Side-chain swaps in a nanobody against a Eurybiavirus KTSC domain

The starting design is a 126-residue nanobody that rests mainly on its CDR2 and CDR3 loops against a KTSC domain-containing protein from Eurybiavirus. All structures and outcomes here are computed predictions, untested by experiment.

Target sequence: MAAKKHTFDIGTLSSAIDKISMQGSKVFINFSGNEKTYEYSWKPANRDFLSALEGFVKNPESFSLGRFYNDSLRNGDLIQVSV

Starting nanobody: QVQLVESGGGLVQAGGSLRLSCAVSGRTIGTYPSGWFRQAPGKEREFVATIYGSRGNTLYADSVKGRFTISRDTAKNMVFLQMNSLKIEDTALYYCAVADDNFIGPPDNKRGFAYWGQGTQVTVSS

A model of the two together, with the target as the first chain:
């Protein structure tokens, strides 16, 4: 069986990110104002990204998803697969 | 205030090489996405290369892959673009760009970059 896909339509909660989907170690992001779907890999040993998304949806006022995304790029947890 | 100053552009024959430098002041580049974009006359500014993250992950536009190499020196707060096997089609104004915490976007898209230089001209002749 393929890994379960988690999809978060969050455009009403985030000004920068419209949608995030996750399946296994893959993360797919659609940014506001851009129809392209960006693909990333996520390190399997660290599952913080799914937990962060679930936390954001439950309480978007106390958590910056955009900052979490930027931090993940900077620390090497999130790696863009292609242009 | 944050300043990005590109250098190293010039006139070069096709098949030649150039090395572009970008000196960043007013903010550390650290592990933030840093990149190069270019704009030819009559065209939209296009992505060339980016380097980001603690491991120095890189991405290149298909048109330059295998010929150009982006690098950075975080201690000197500089970004570089080594350009080999230059083609006439590489003629453009080359811009350095750096992201920060406040701009949210992918590291290969101009929307992900907060700061920009004025550009350095690269002209490739036959």
């Amino acid at each position: 069986m393929a890994a379960k896909k988690h999809t978060f339509d969050i455009g009403t909660l985030s000004s920068a990110i419209d949608k995030i989907s996750m399946q296994g170690s893959k993360v797919f992001i659609n940014f506001s104002g851009n129809e392209k779907t960006y693909e990333y890999s996520w390190k399997p040993a660290n599952r913080d990204f799914l937990s962060a998304l679930e936390g954001f949806v439950k309480n978007p006022e106390s958590f910056s998803l955009g900052r979490f995304y930027n931090d993940s790029l900077r620390n090497g947890d999130l790696i863009q697969v292609s242009v | 205030q944050v300043q990005l100053v590109e250098s190293g552009g010039g006139l070069v024959q096709a098949g030649g090489s150039l090395r572009l430098s970008c000196a960043v002041s007013g903010r550390t580049i650290g592990t933030y996405p840093s990149g190069w974009f270019r704009q030819a006359p009559g065209k939209e500014r296009e992505f060339v290369a980016t380097i980001y993250g603690s491991r120095g992950n890189t991405l290149y536009a298909d048109s330059v892959k295998g010929r150009f190499t982006i690098s950075r020196d975080t201690a000197k707060n500089m970004v570089f673009l080594q350009m080999n096997s230059l083609k006439i089609e590489d003629t453009a104004l080359y811009y350095c760009a750096v992201a920060d915490d406040n701009f949210i976007g992918p590291p290969d898209n101009k929307r992900g970059f907060a700061y920009w230089g004025q550009g350095t001209q690269v002209t490739v002749s036959s």

Residues are numbered sequentially along each chain, not by an antibody scheme. The binder's Thr31 and Tyr32 in CDR1 meet Arg74 on a target helix, while CDR2 reaches from target Leu73 to the strand bearing Ile79 and Gln80. CDR3 hydrogen-bonds through its backbone to target Tyr69 and Asn70 and lies against the target's Phe31 and Tyr38. Binder Phe47, Leu59 and Asp108 gather around the target's last residue, Val83. Every swap is in the binder, and each mutant is compared with the parent sequence, meaning the best design so far.

Should Leu59→Gln + Pro106→Tyr go into an affinity-maturation round? No; the pair is predicted to undermine binding severely. In the parent, Leu59 lies against target Gln80, Ser82 and Val83, and Pro106 against target Phe31 and Tyr38. The mutant cannot be placed reliably, so its contacts are unknown. Either added polarity at 59 or added bulk at 106 could be responsible.

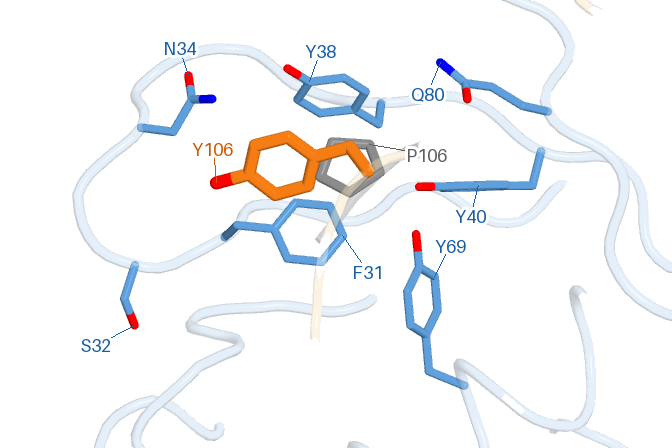
Pro106→Tyr near target Phe31 and Tyr38, with the old side chain gray, the new one orange and target residues blue. In every panel, a dashed line is a polar contact in that particular model; the text goes by what most predictions agree on, which may be fewer bonds.

Does Asp108→Gln improve predicted binding? No, it is roughly neutral, and the parent stays. Glutamine keeps the hydrogen bond to target Gln80 and the contact with Val83, although binder Asp101 loses a backbone hydrogen bond to target Asn70. Position 108 appears not to need a negative charge.

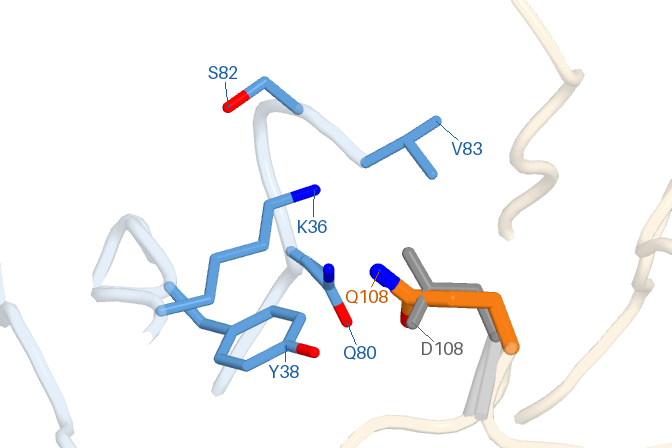
Asp108→Gln beside target Gln80 and Val83.

In what direction, if any, would Leu59→Phe + Phe103→Val move modelled binding? Downward, so both swaps are dropped. Val103 preserves the backbone hydrogen bond to target Asn70. Phe59 touches target Val81 in place of Val83, and binder Phe47 and Asp108 lose Val83 too. The ring may disturb that cluster, though its effect cannot be separated from the smaller side chain at 103.

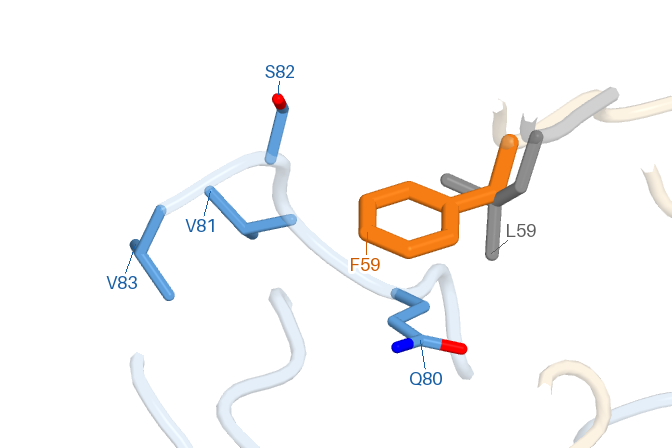
Leu59→Phe with target Gln80, Val81, Ser82 and Val83.

Should Gly53→Tyr be considered a gain-of-binding variant? No, it is predicted to lose binding heavily. Gly53 in CDR2 only grazes target Leu73 and Arg74, and with tyrosine no dependable arrangement of the complex emerges. There may be no room for a ring, or the loop may need a backbone shape that glycine adopts most easily.

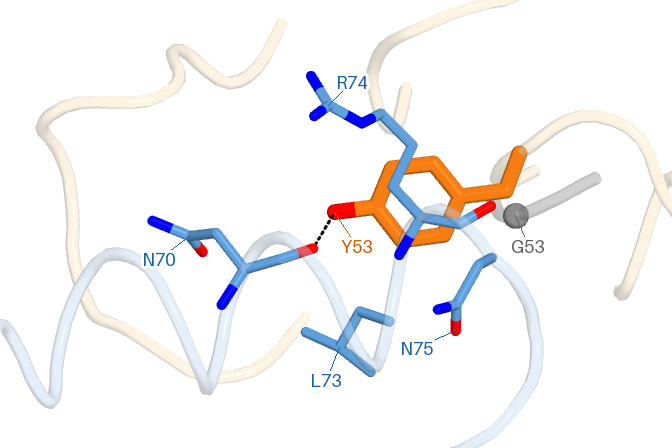
Gly53→Tyr near target Leu73 and Arg74.

Is Asn57→Lys + Asn109→Ala worth taking into affinity maturation? No; it seems to weaken binding in the model. Lys57 leans on target Ile79 as asparagine does, but Ala109 cannot make Asn109's hydrogen bond to target Tyr38. Binder Thr31 also loses its hydrogen bond to target Arg74. The missing bonds may explain the decline, but neither swap is tested alone.

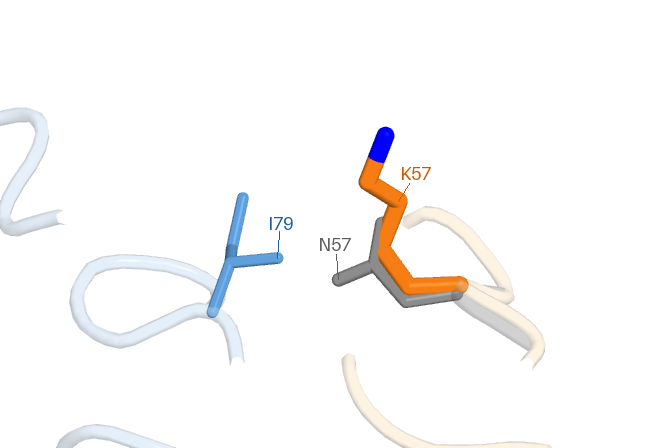
Asn57→Lys next to target Ile79.

Does Tyr52→Ser + Ser54→Gly improve computed binding? No, it makes it far worse, and the mutant's position on the target is uncertain. In the parent, Tyr52 covers target Leu73 and hydrogen-bonds to the Gln80 backbone, while Ser54 bonds to the backbones of target Arg74 and Asn75. Removing a ring while adding a flexible glycine plausibly leaves CDR2 poorly anchored.

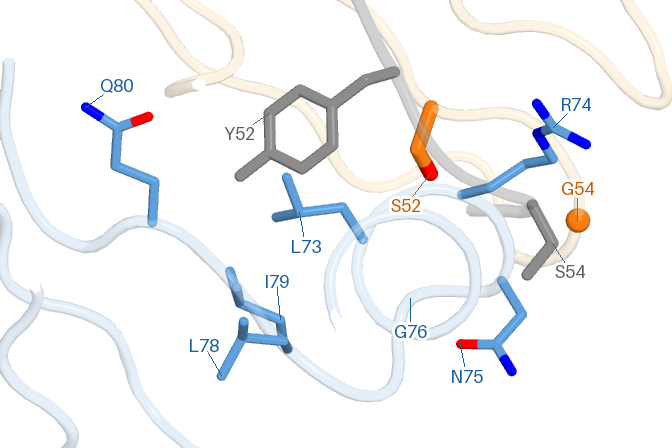
Tyr52→Ser + Ser54→Gly with target Leu73, Arg74, Asn75 and Gln80.

Which way, if at all, would Ser54→Pro move predicted binding? Upward, and this mutant becomes the parent sequence. Proline gives up serine's two hydrogen bonds and nestles against target Asn75 and Gly76. Binder Thr31 shifts its hydrogen bond to the backbone of target Arg74, and binder Pro107 gains contact with target Leu73. A stiffer, closer-fitting loop may outweigh the lost bonds.

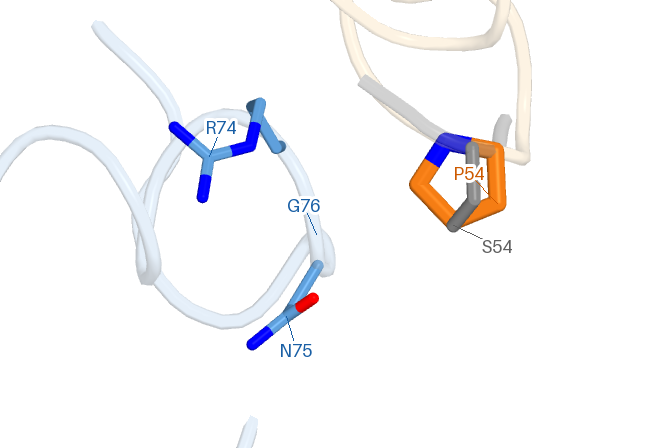
Ser54→Pro beside target Arg74, Asn75 and Gly76.

Is Tyr52→Phe a gain-of-binding variant? No, on this parent it is predicted to lose a great deal of binding. Without the hydroxyl, the hydrogen bond to the target's Gln80 backbone disappears. The ring keeps target Ile79 but leaves Leu73, and binder Leu59 loses target Ser82. A new bond from binder Arg111 to the target's Ser32 backbone does not compensate. In this setting, the ring seems less well seated.

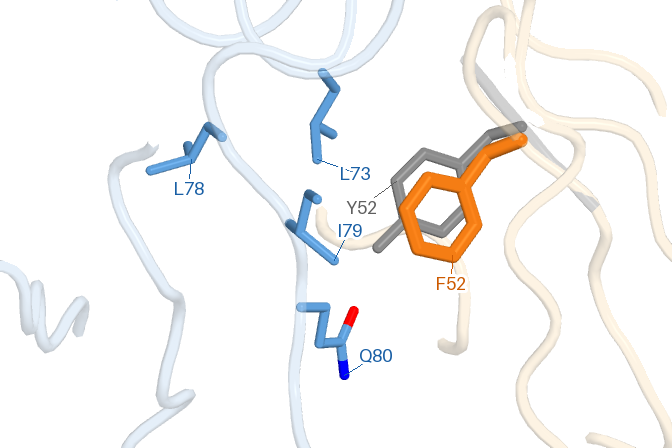
Tyr52→Phe with target Leu73, Ile79 and Gln80.

Should Pro106→Ser go forward to affinity maturation? No; it is expected to undermine binding sharply. Proline touches both Phe31 and Tyr38 of the target, whereas serine keeps only Tyr38, although binder Ile104 picks up Phe31. The parent's salt bridge from Asp108 to target Lys36 also goes. A small polar residue probably suits this aromatic patch less than a rigid, nonpolar ring does.

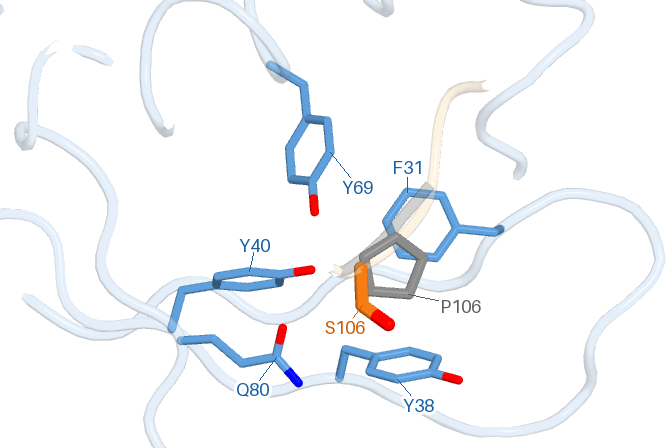
Pro106→Ser near target Phe31 and Tyr38.

Does Pro107→Val improve modelled binding? Yes, and it joins Pro54 in the new parent sequence. Valine retains the contacts with target Leu73 and Gln80 and adds a backbone hydrogen bond to Gln80. Unlike proline, it has a backbone NH to donate, which may account for the gain. The salt bridge from Asp108 to target Lys36 is lost here too, so it appears dispensable.

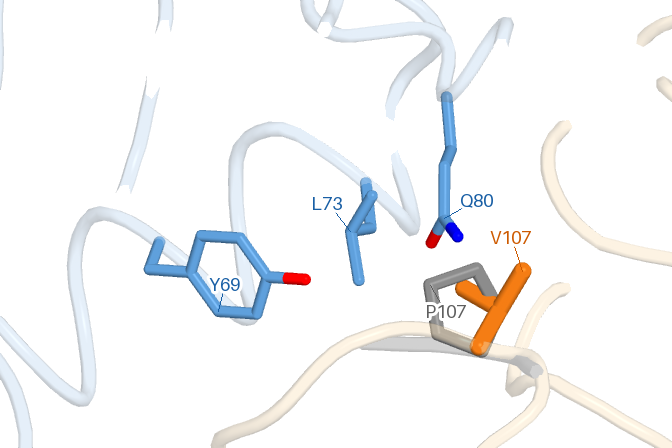
Pro107→Val with target Tyr69, Leu73 and Gln80.

In what direction, if any, would Tyr32→Ile move computed binding? Neither; it stays about level, and the parent is kept. Isoleucine rests on target Arg74 as tyrosine does, suggesting that no aromatic ring is needed. Elsewhere, binder Leu59 and Asp100 gain contacts with target Val81 and Arg74, while binder Thr31 and Tyr52 lose contacts with Arg74 and Ile79.

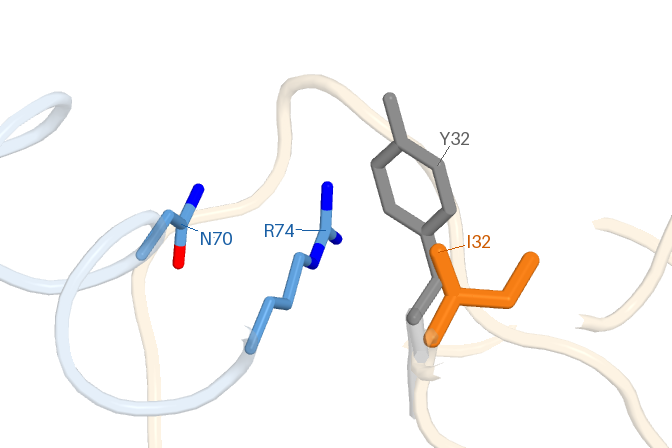
Tyr32→Ile near target Asn70 and Arg74.

Should Thr31→Trp count as a gain-of-binding variant? No, it is predicted to be roughly neutral and is not adopted. Threonine touches target Arg74 and hydrogen-bonds to its backbone, while tryptophan hardly reaches it. Binder Pro54 also slips off target Gly76. That these losses cost so little suggests they lie at a forgiving edge of the interface.

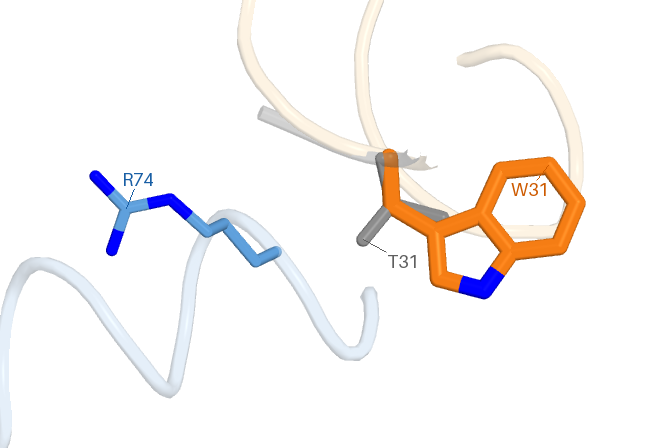
Thr31→Trp beside target Arg74.

Does Leu59→Tyr + Asp101→Thr belong in an affinity-maturation round? No; the model has it undermining binding badly. Asp101 only brushes target Asn70 and Arg74 in this parent, and Thr101 makes a backbone hydrogen bond to Asn70. Tyr59, however, trades target Val83 for Ser82, and binder Pro54 and Ile104 lose target Gly76 and Ile17. Both aromatic residues tried at 59 abandon Val83, which casts suspicion on them, though each comes with a second swap.

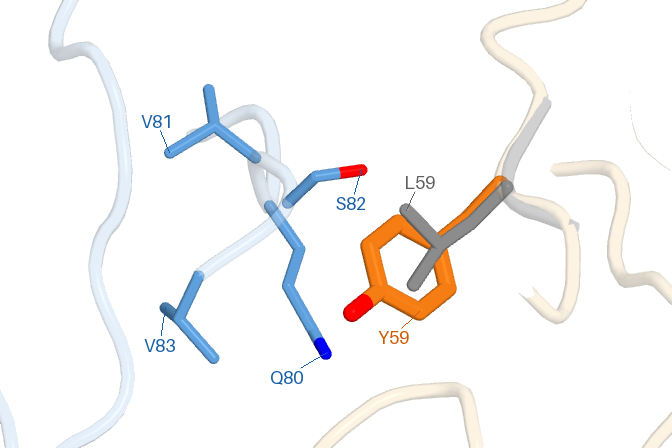
Leu59→Tyr with target Gln80, Ser82 and Val83.

Does Tyr52→Phe + Asp108→Glu improve predicted binding? Yes, and both swaps enter the parent sequence. Phe52 again lacks the hydrogen bond to the target's Gln80 backbone, but now its ring touches Leu73, Ile79 and Gln80. The longer Glu108 keeps target Gln80 and Val83 and adds a hydrogen bond to Tyr38. Since Tyr52→Phe alone fares so poorly on an earlier parent, its effect seems to depend on context. Glu108, the intervening Val107, or both may make the difference.

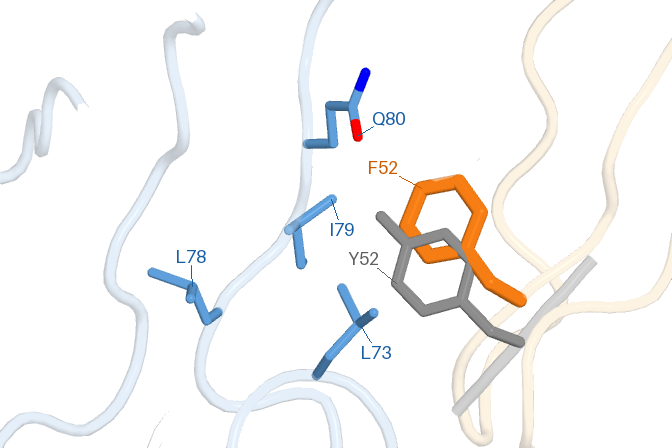
Tyr52→Phe among target Leu73, Ile79 and Gln80.

Which way, if at all, would Glu108→Asn move modelled binding? It stays about where it is, so Glu108 remains. Asparagine holds target Gln80 and Val83 but loses the bond to Tyr38, and binder Phe47 and Leu59 lose target Val83 and Ser82. The Tyr38 bond is therefore unlikely to explain the previous gain by itself.

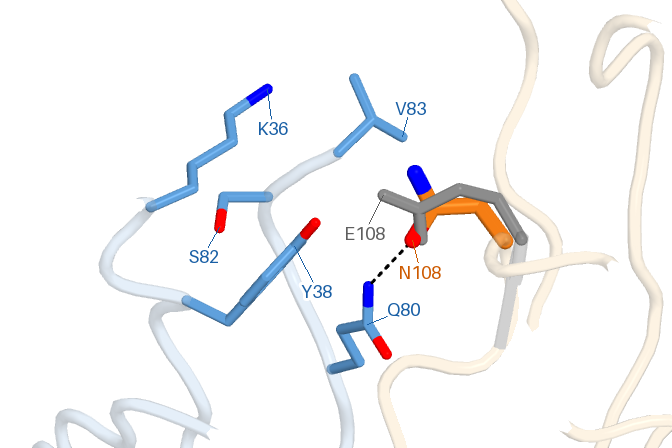
Glu108→Asn with target Tyr38, Gln80 and Val83.

Should Ile104→Val be considered a gain-of-binding variant? No, computed binding is about unchanged, and isoleucine is kept. Both side chains touch target Ala16, Ile17 and Gly66, with valine exchanging target Phe31 for Tyr69. This largely nonpolar site seems to accept either branched residue.

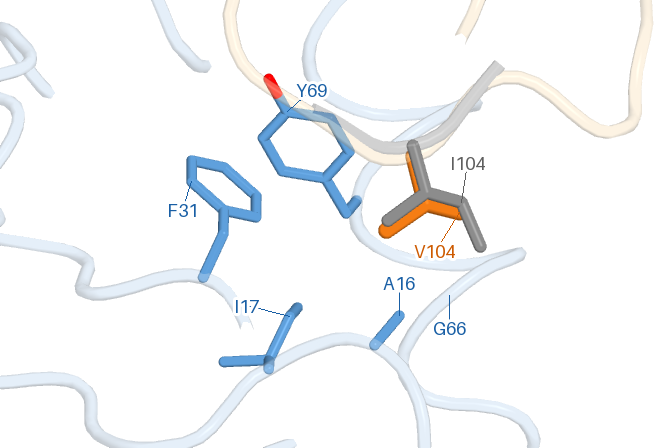
Ile104→Val among target Ala16, Ile17, Phe31, Gly66 and Tyr69.

Should Val107→Arg go into an affinity-maturation round? No; it is predicted to undermine binding severely. Arginine keeps its hold on target Gln80 and adds a hydrogen bond to Asn70, but it leaves Leu73. Binder Phe103 also loses Leu73, while binder Asp100 loses its backbone bond to Asn70 and Leu59 its contact with Ser82. A long, charged side chain probably disrupts the nonpolar cover over Leu73.

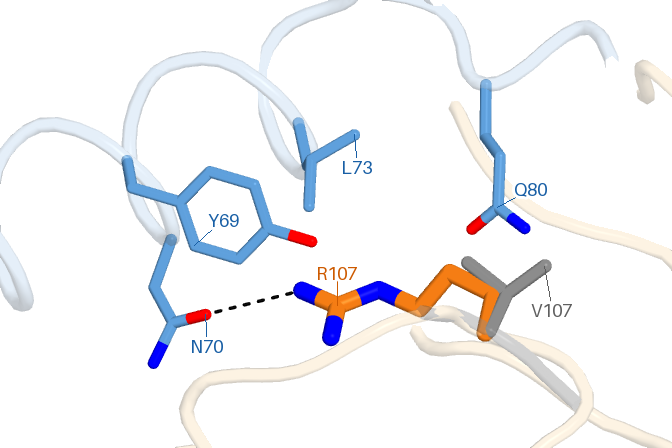
Val107→Arg with target Asn70, Leu73 and Gln80.

The best design overall carries Tyr52→Phe + Ser54→Pro + Pro107→Val + Asp108→Glu. It is predicted to bind far better than the starting design, with a confidently modelled interface.

Final nanobody: QVQLVESGGGLVQAGGSLRLSCAVSGRTIGTYPSGWFRQAPGKEREFVATIFGPRGNTLYADSVKGRFTISRDTAKNMVFLQMNSLKIEDTALYYCAVADDNFIGPVENKRGFAYWGQGTQVTVSS

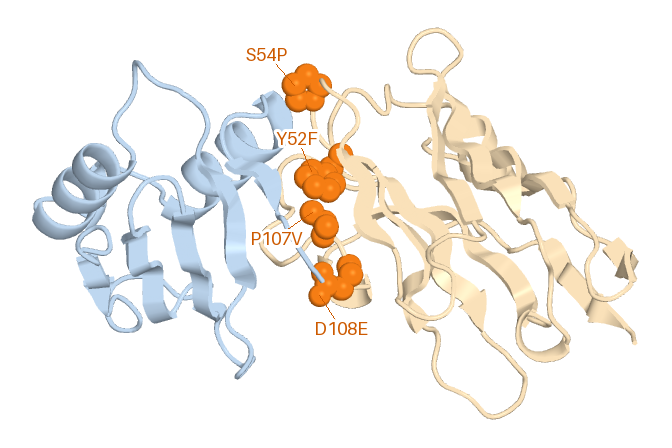
The whole final complex, with the target pale blue, the binder pale orange and the side chains that differ from the start as orange spheres.

Against this target, the predictions favor nonpolar cover for Leu73, Ile79 and the Phe31 and Tyr38 patch, together with CDR3 backbone hydrogen bonds to Tyr69, Asn70 and Gln80. In the binder's CDR2, that means glycine at 53, proline at 54 and an aromatic ring at 52, with phenylalanine favored only alongside Val107 and Glu108. In CDR3, it means isoleucine or valine at 104, proline at 106, valine at 107, and a polar side chain at 108, charged or not, that reaches target Gln80. Leucine is the safest choice at 59, beside target Val83, while binder positions 31 and 32 appear tolerant.

The predictions argue against tyrosine at binder position 53, serine at 106 and arginine at 107. On the weaker evidence of paired swaps, they also discourage aromatic or polar replacements at 59, shrinking 52 and 54 together, and alanine at 109.